Ranked variants of a nanobody designed against a blue copper domain protein

The target is a blue (type 1) copper domain-containing protein from Bacteroidota, and the sequence used may be a single domain of it. The site consists mostly of loops, with small helical and strand contributions. Every structure and binding outcome described here comes from computation, and none from measurement.

Target sequence: MVVEETPAVEEVVMDETPVTEIIKLEEVEGAFTTTELNLKPGTYSFEVTNNGIDHEVAFVLAPNKEDIQESDFIADAMLTKTIKDGETASSKVPVTLEKGEYVYFCPLNNTPKYKLIVE

Starting nanobody (VHH, 119 residues): EVQLVESGGGLVQPGGSLTLSCAASGSLARLYLVAWYRQAPGKKRELVAGIFKNGLAGYMDSVKGRFTISRDNAKNSVYLQMNSLRAEDTAVYYCAAKRSPTSLEYDYWGQGTLVTVSS

Predicted structure:
Amino acid sequence: MVVEETPAVEEVVMDETPVTEIIKLEEVEGAFTTTELNLKPGTYSFEVTNNGIDHEVAFVLAPNKEDIQESDFIADAMLTKTIKDGETASSKVPVTLEKGEYVYFCPLNNTPKYKLIVE
Amino acid sequence: EVQLVESGGGLVQPGGSLTLSCAASGSLARLYLVAWYRQAPGKKRELVAGIFKNGLAGYMDSVKGRFTISRDNAKNSVYLQMNSLRAEDTAVYYCAAKRSPTSLEYDYWGQGTLVTVSS
């Protein structure tokens, strides 16, 4: 009796409503505390916290390419507001990420670009 | 090349208001982020407010609700409306800009305009 072949295709037959996974990020002065993200293709929401920065911060997600332009930004990943010390905000809408390399950074906080790899 | 020229500084009493202007000699519309920084004697230079090309703004926590940054691409100018001024707002105010979304450092700086809040 091969019960395994009957029930175990759950991840393939999980064509039900997509599950939005929450990616929690934290900014400190000049940096994100998470310096790289490794994800699978899927739908995500970004939740960003300002921890100890005495001005508001933002969040940018873009493809990993040379000379990133504002037109390259993944608009759905933008936060609903800028966030001050002690606040947390989420991306506007769930972001569907396909296989590829991305970067995230905060221009107001003068952070480097950090890799977000989807594979 | 872009040159930034600040104006509007002066002496004002506590509780008063001033409007600072930052005139850009090149196309303001090309600048990704324009910010006001300030530096008081003996203190480090600190971000006061920044405004992105898309109009999103972020503020230093202690000025939020009192200061408003705005951007007028048609007039090639960025403004800082400062209301309810306090003695601790006394500083030289600098306009600065990033041309690229990913620049770590500001590409252009003005010469500064002095704001003195005193009885």

Numbering is sequential along each chain and follows no antibody scheme. In the starting model, binder Y32 and L33 in CDR1 and F52 in CDR2 gather around target P107. Binder Y59, D61 and K64 engage the target loop from D54 to E56, while CDR3 reaches target F73, F105, N110 and K113, among others. Each mutant is made from, and compared with, the working design, meaning the best sequence so far.

After G58N, the binder is predicted to hold the target far more loosely than the working design does. The CDR2 glycine only grazes target E56, T82 and L108. Asparagine rests against L108, but binder L33 loses target P107 and binder L56 loses target T82, suggesting that the added side chain pushes the surfaces apart.

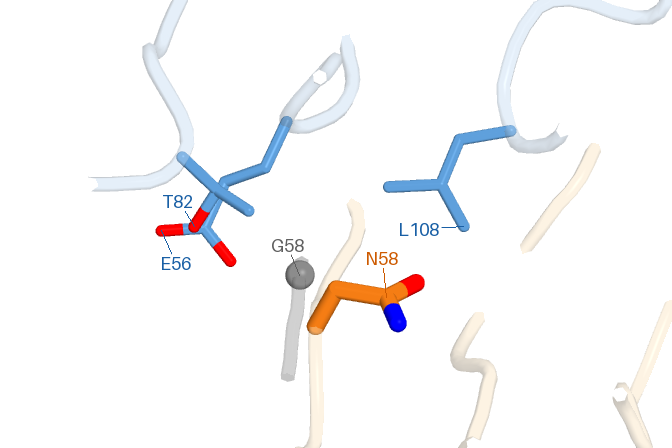
G58N near target E56, T82 and L108, with the old residue in gray, the new side chain in orange and target residues in blue. Only one of the repeated predictions is pictured each time, with dashes for its possible hydrogen bonds; some don't hold up in repeat predictions, and the text doesn't count them.

The predicted affinity class for G58K is severely compromised. Lysine, unlike glycine, leaves the binder without a reliable placement on the target. Since a neutral and a charged replacement both fare badly, lack of room is the likely cause.

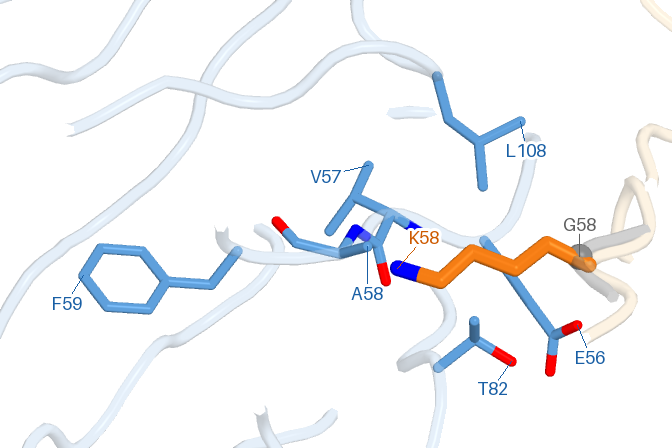
G58K laid onto the earlier pose, with target E56, V57, A58, F59, T82 and L108.

On evaluation, the L33V mutant is predicted to bind more weakly than the working design. The CDR1 leucine lies against target P107 and L108, a nonpolar patch that the shorter valine scarcely reaches. A new backbone hydrogen bond from binder N54 to target E70 apparently does not compensate.

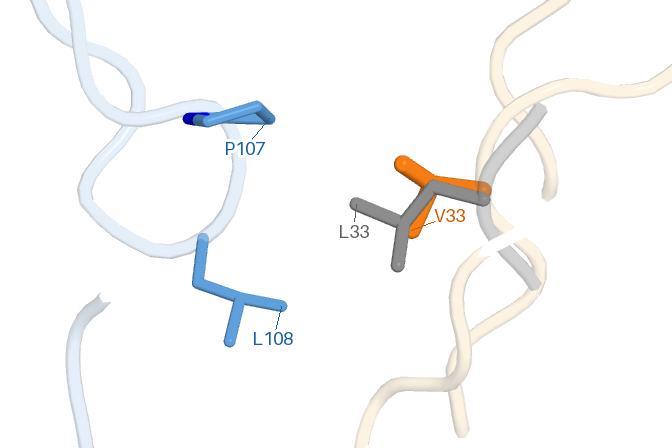
L33V beside target P107 and L108.

Introducing G50N greatly lowers predicted affinity. This CDR2 glycine has only marginal contact with target L108, and with asparagine no dependable complex emerges. A polar side chain may be hard to accommodate so near the target leucine.

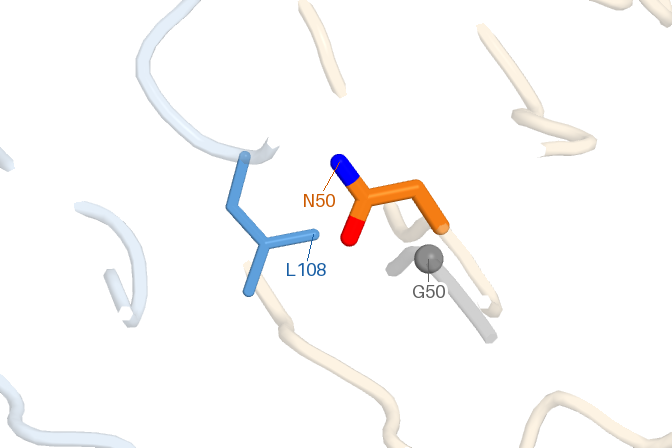
G50N beside target L108.

Once L104V is in the sequence, affinity is expected to be higher. The CDR3 leucine merely brushes target N110, T111 and P112, whereas valine settles against P112, its compact shape perhaps suiting the proline ring. Binder D61 also gains a hydrogen bond to the backbone of target D85. L104V joins the working design.

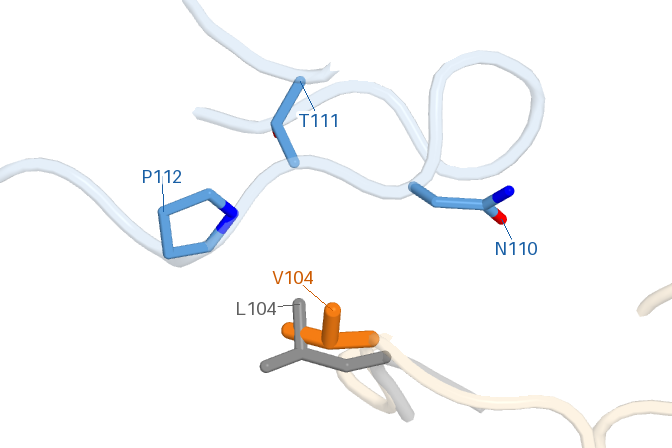
L104V with target N110, T111 and P112.

Swapping in L33Y is predicted to leave a far weaker binder. Leucine fits against target P107 and L108, but the tyrosine mutant cannot be placed with confidence. Together with L33V, this suggests a space that valine underfills and tyrosine overfills.

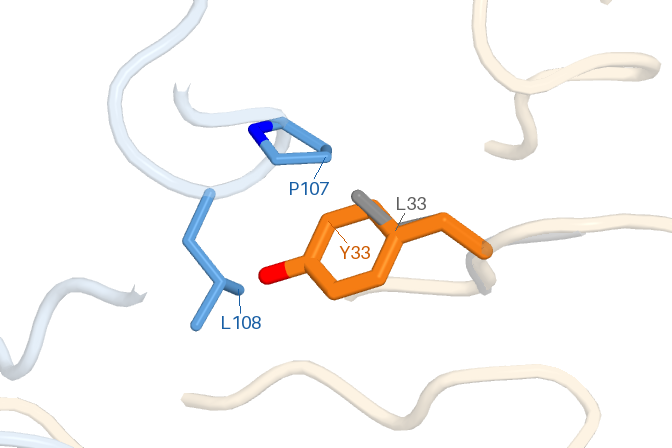
L33Y laid onto the earlier pose, with target P107 and L108.

After A57S, the modelled binder holds the target about as tightly as the working design does. Both residues only skim target E56 and T82 from CDR2, so the added hydroxyl seems to find no partner. Alanine stays.

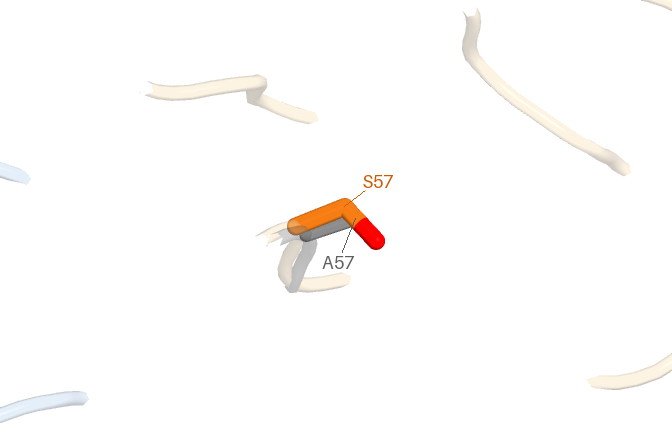
A57S, with no target residue close enough to draw.

The predicted affinity class for R30S is unaltered. Neither residue at this CDR1 position contacts the target steadily, which probably explains why the charge is dispensable. The mutation is not kept.

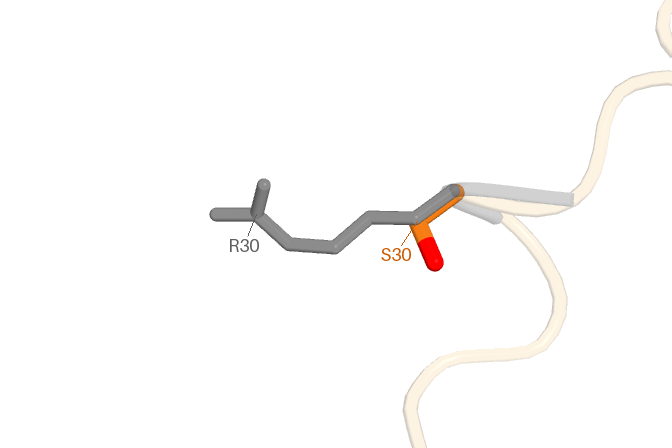
R30S, with no target residue within drawing range.

When evaluated, R99E is predicted to bind about as strongly as the working design. This CDR3 position has no lasting target contact before or after the charge reversal, and arginine is retained.

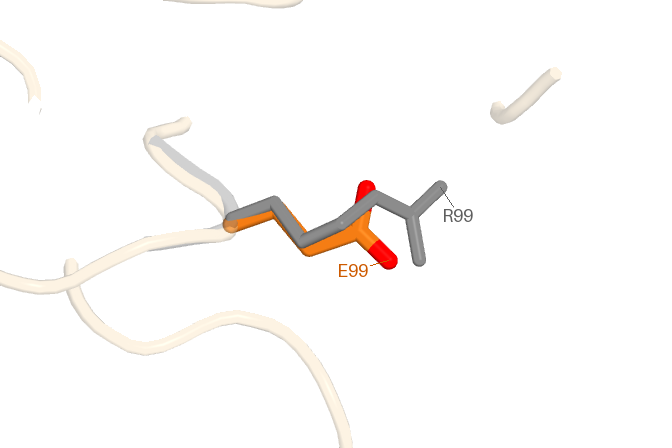
R99E, with no target residue near enough to show.

Introducing G50D sharply lowers computed affinity. Glycine lies at the edge of target L108, whereas aspartate meets target Q69 and hydrogen-bonds to the backbone of target E70. These contacts belong to a different pose, suggesting that the original arrangement tolerates aspartate no better than asparagine.

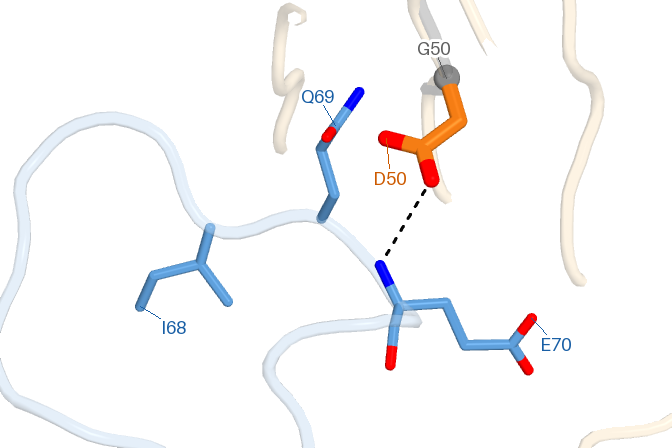
G50D with target I68, Q69 and E70, the old binder laid onto the new pose.

Once F52L is in place, predicted affinity is higher. Phenylalanine contacts target A58, P107 and L108, and leucine keeps only P107. Backbone hydrogen bonds appear from binder N54 to target E70 and from binder P101 to target K113. Meanwhile, binder L33 loses its packing against P107 and L108, and binder Y37 its hydrogen bond to target N110. The smaller side chain may let neighbouring loops settle better, although these mixed changes do not clearly explain the gain. F52L is carried forward.

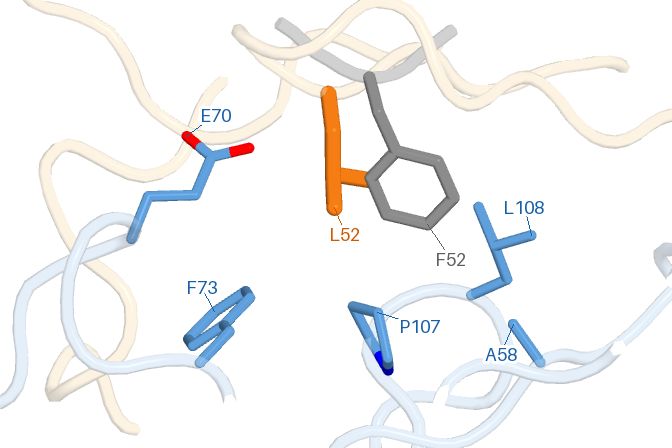
F52L with target A58, E70, F73, P107 and L108.

Swapping in N54S is expected to leave a roughly equally good binder. The backbone hydrogen bond from this CDR2 position to target E70 persists, and serine adds a side-chain bond to the same glutamate, perhaps merely replacing one to water. Asparagine stays.

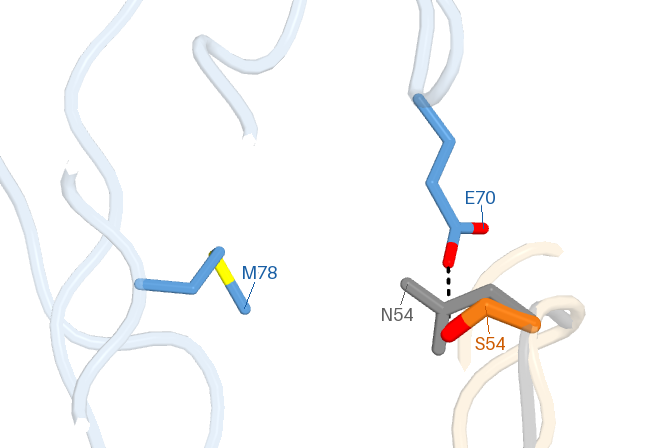
N54S with target E70 and M78.

After Y59H, the binder is predicted to hold on about as tightly as the working design. Both residues hydrogen-bond to target E56 through the CDR2 main chain, an interaction that needs no particular ring. Binder D61 gains contact with target H55 without evident benefit, and tyrosine is retained.

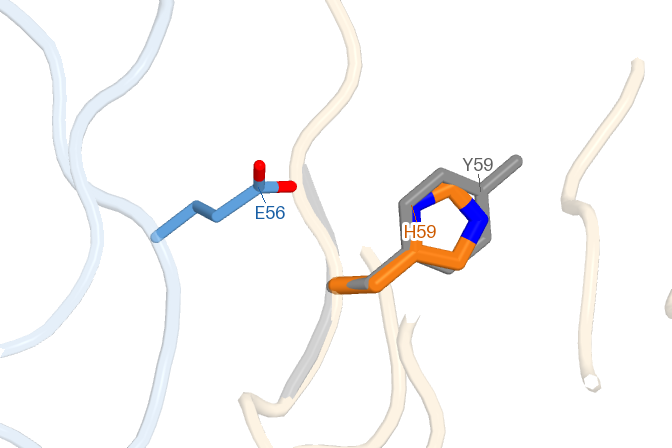
Y59H beside target E56.

The computed affinity class for Y59N is unaltered. The backbone bonds to target E56 survive without an aromatic side chain, and binder D61 again meets target H55. The mutation is not adopted.

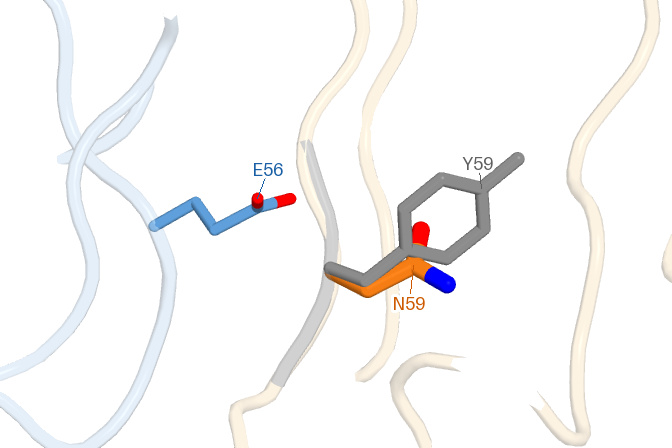
Y59N beside target E56.

On evaluation, G50Y is predicted to bind far more weakly than the working design. Glycine's faint contact with target L108 gives way to a complex with no trustworthy arrangement. Amide, acidic and aromatic replacements all fare badly here, pointing to a need for glycine's small size or backbone freedom.

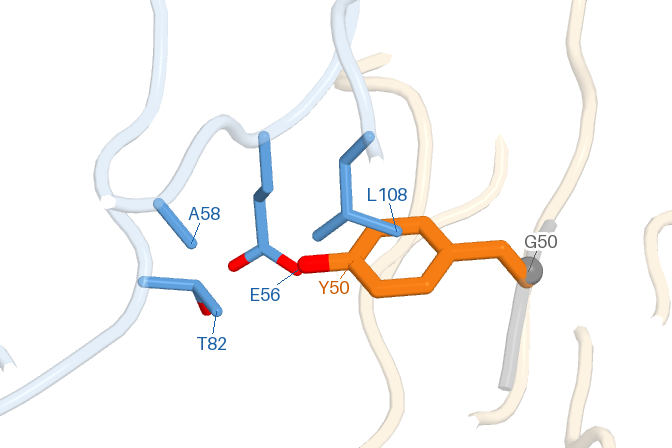
G50Y laid onto the earlier pose, with target E56, A58, T82 and L108.

Introducing Y32A raises predicted affinity. The CDR1 tyrosine lies against target E70, F73 and P107, while alanine hardly reaches E70. Hydrogen bonds are gained from binder Y37 to target N110, from the backbone of binder K53 to target E70, and from binder K98 to the backbone of target P107. Binder P101 loses contact with target I68 and Q69, along with its backbone bond to target K113. Removing the ring may allow a seating that better suits the surrounding polar groups. Y32A enters the working design.

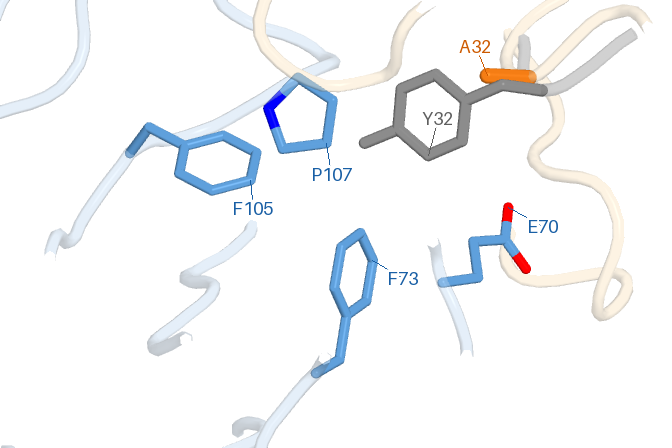
Y32A with target E70, F73, F105 and P107.

Once Y59I is in the sequence, affinity is expected to be essentially unchanged. Branched, nonpolar isoleucine makes the same backbone bonds to target E56 as tyrosine, further evidence that the main chain matters most here. Tyrosine stays.

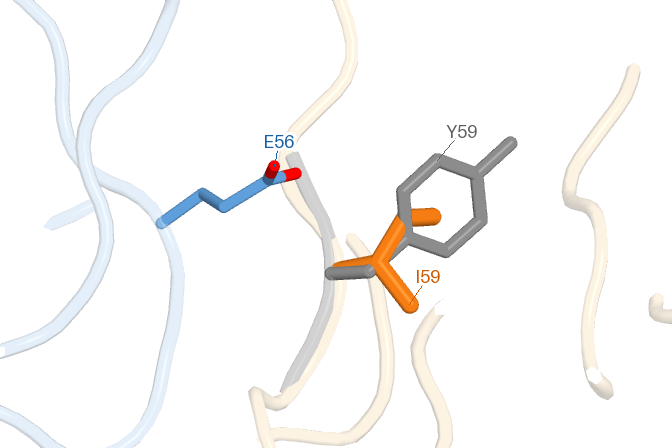
Y59I beside target E56.

Swapping in A57S, now alongside F52L and Y32A, is predicted to leave the binder about as good as before. Alanine and serine both make only glancing contact with target E56, T82 and L108, so the hydroxyl again appears to add little. It is not kept.

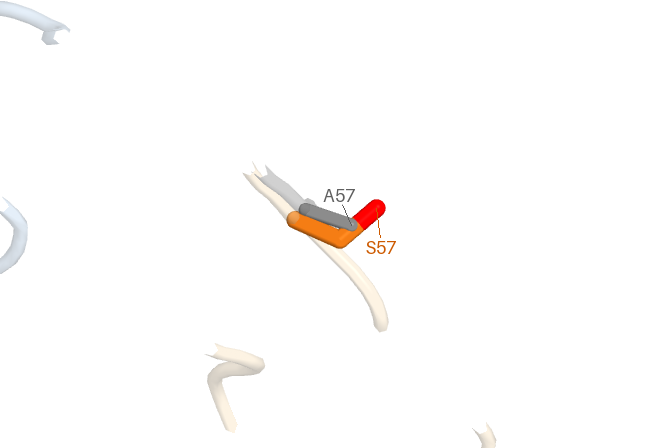
A57S in this background, with no target residue close enough to draw.

The best design overall combines Y32A, F52L and L104V. It is predicted to bind far better than the start, and its interface is modelled with confidence.

Final sequence: EVQLVESGGGLVQPGGSLTLSCAASGSLARLALVAWYRQAPGKKRELVAGILKNGLAGYMDSVKGRFTISRDNAKNSVYLQMNSLRAEDTAVYYCAAKRSPTSVEYDYWGQGTLVTVSS

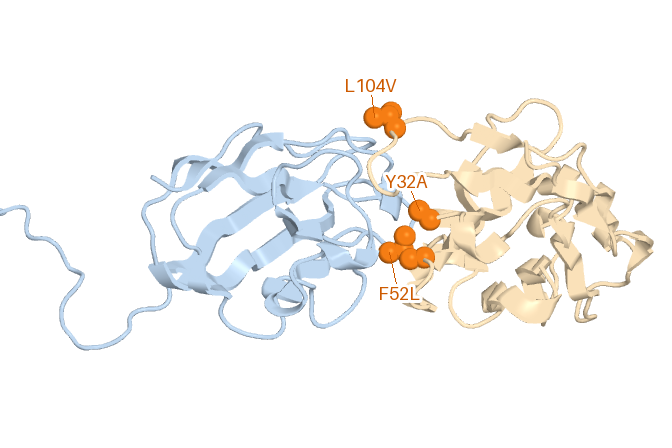
The final complex, with the target in pale blue, the binder in pale orange and side chains that differ from the start as orange spheres.

The predictions favor modestly sized nonpolar side chains facing the target's prolines, with binder L52 against P107 and binder V104 against P112, and they prefer alanine to tyrosine at binder position 32. Further packing comes from binder L47 at target H55, binder P101 at target F73, and binder T102 at target I68, F105 and K113. Among the polar contacts, binder Y37, K98 and Y106 hydrogen-bond to target N110, and binder K64 forms a salt bridge with target E56. These supporting positions are not varied, so their side-chain preferences are inferred from contacts alone.

The favored pose also uses the binder's backbone, at K53 and N54 for target E70, at Y59 for target E56 and at D61 for target D54. Binder positions 54 and 59 tolerate the replacements tried, as do the weakly engaged or unengaged positions 30, 57 and 99. The predictions favor keeping leucine at binder position 33, although it is varied only before F52L loosens its contacts. Above all, they favor avoiding tyrosine there and keeping glycine at binder positions 50 and 58, near target L108, where every side chain tried carries a large predicted cost.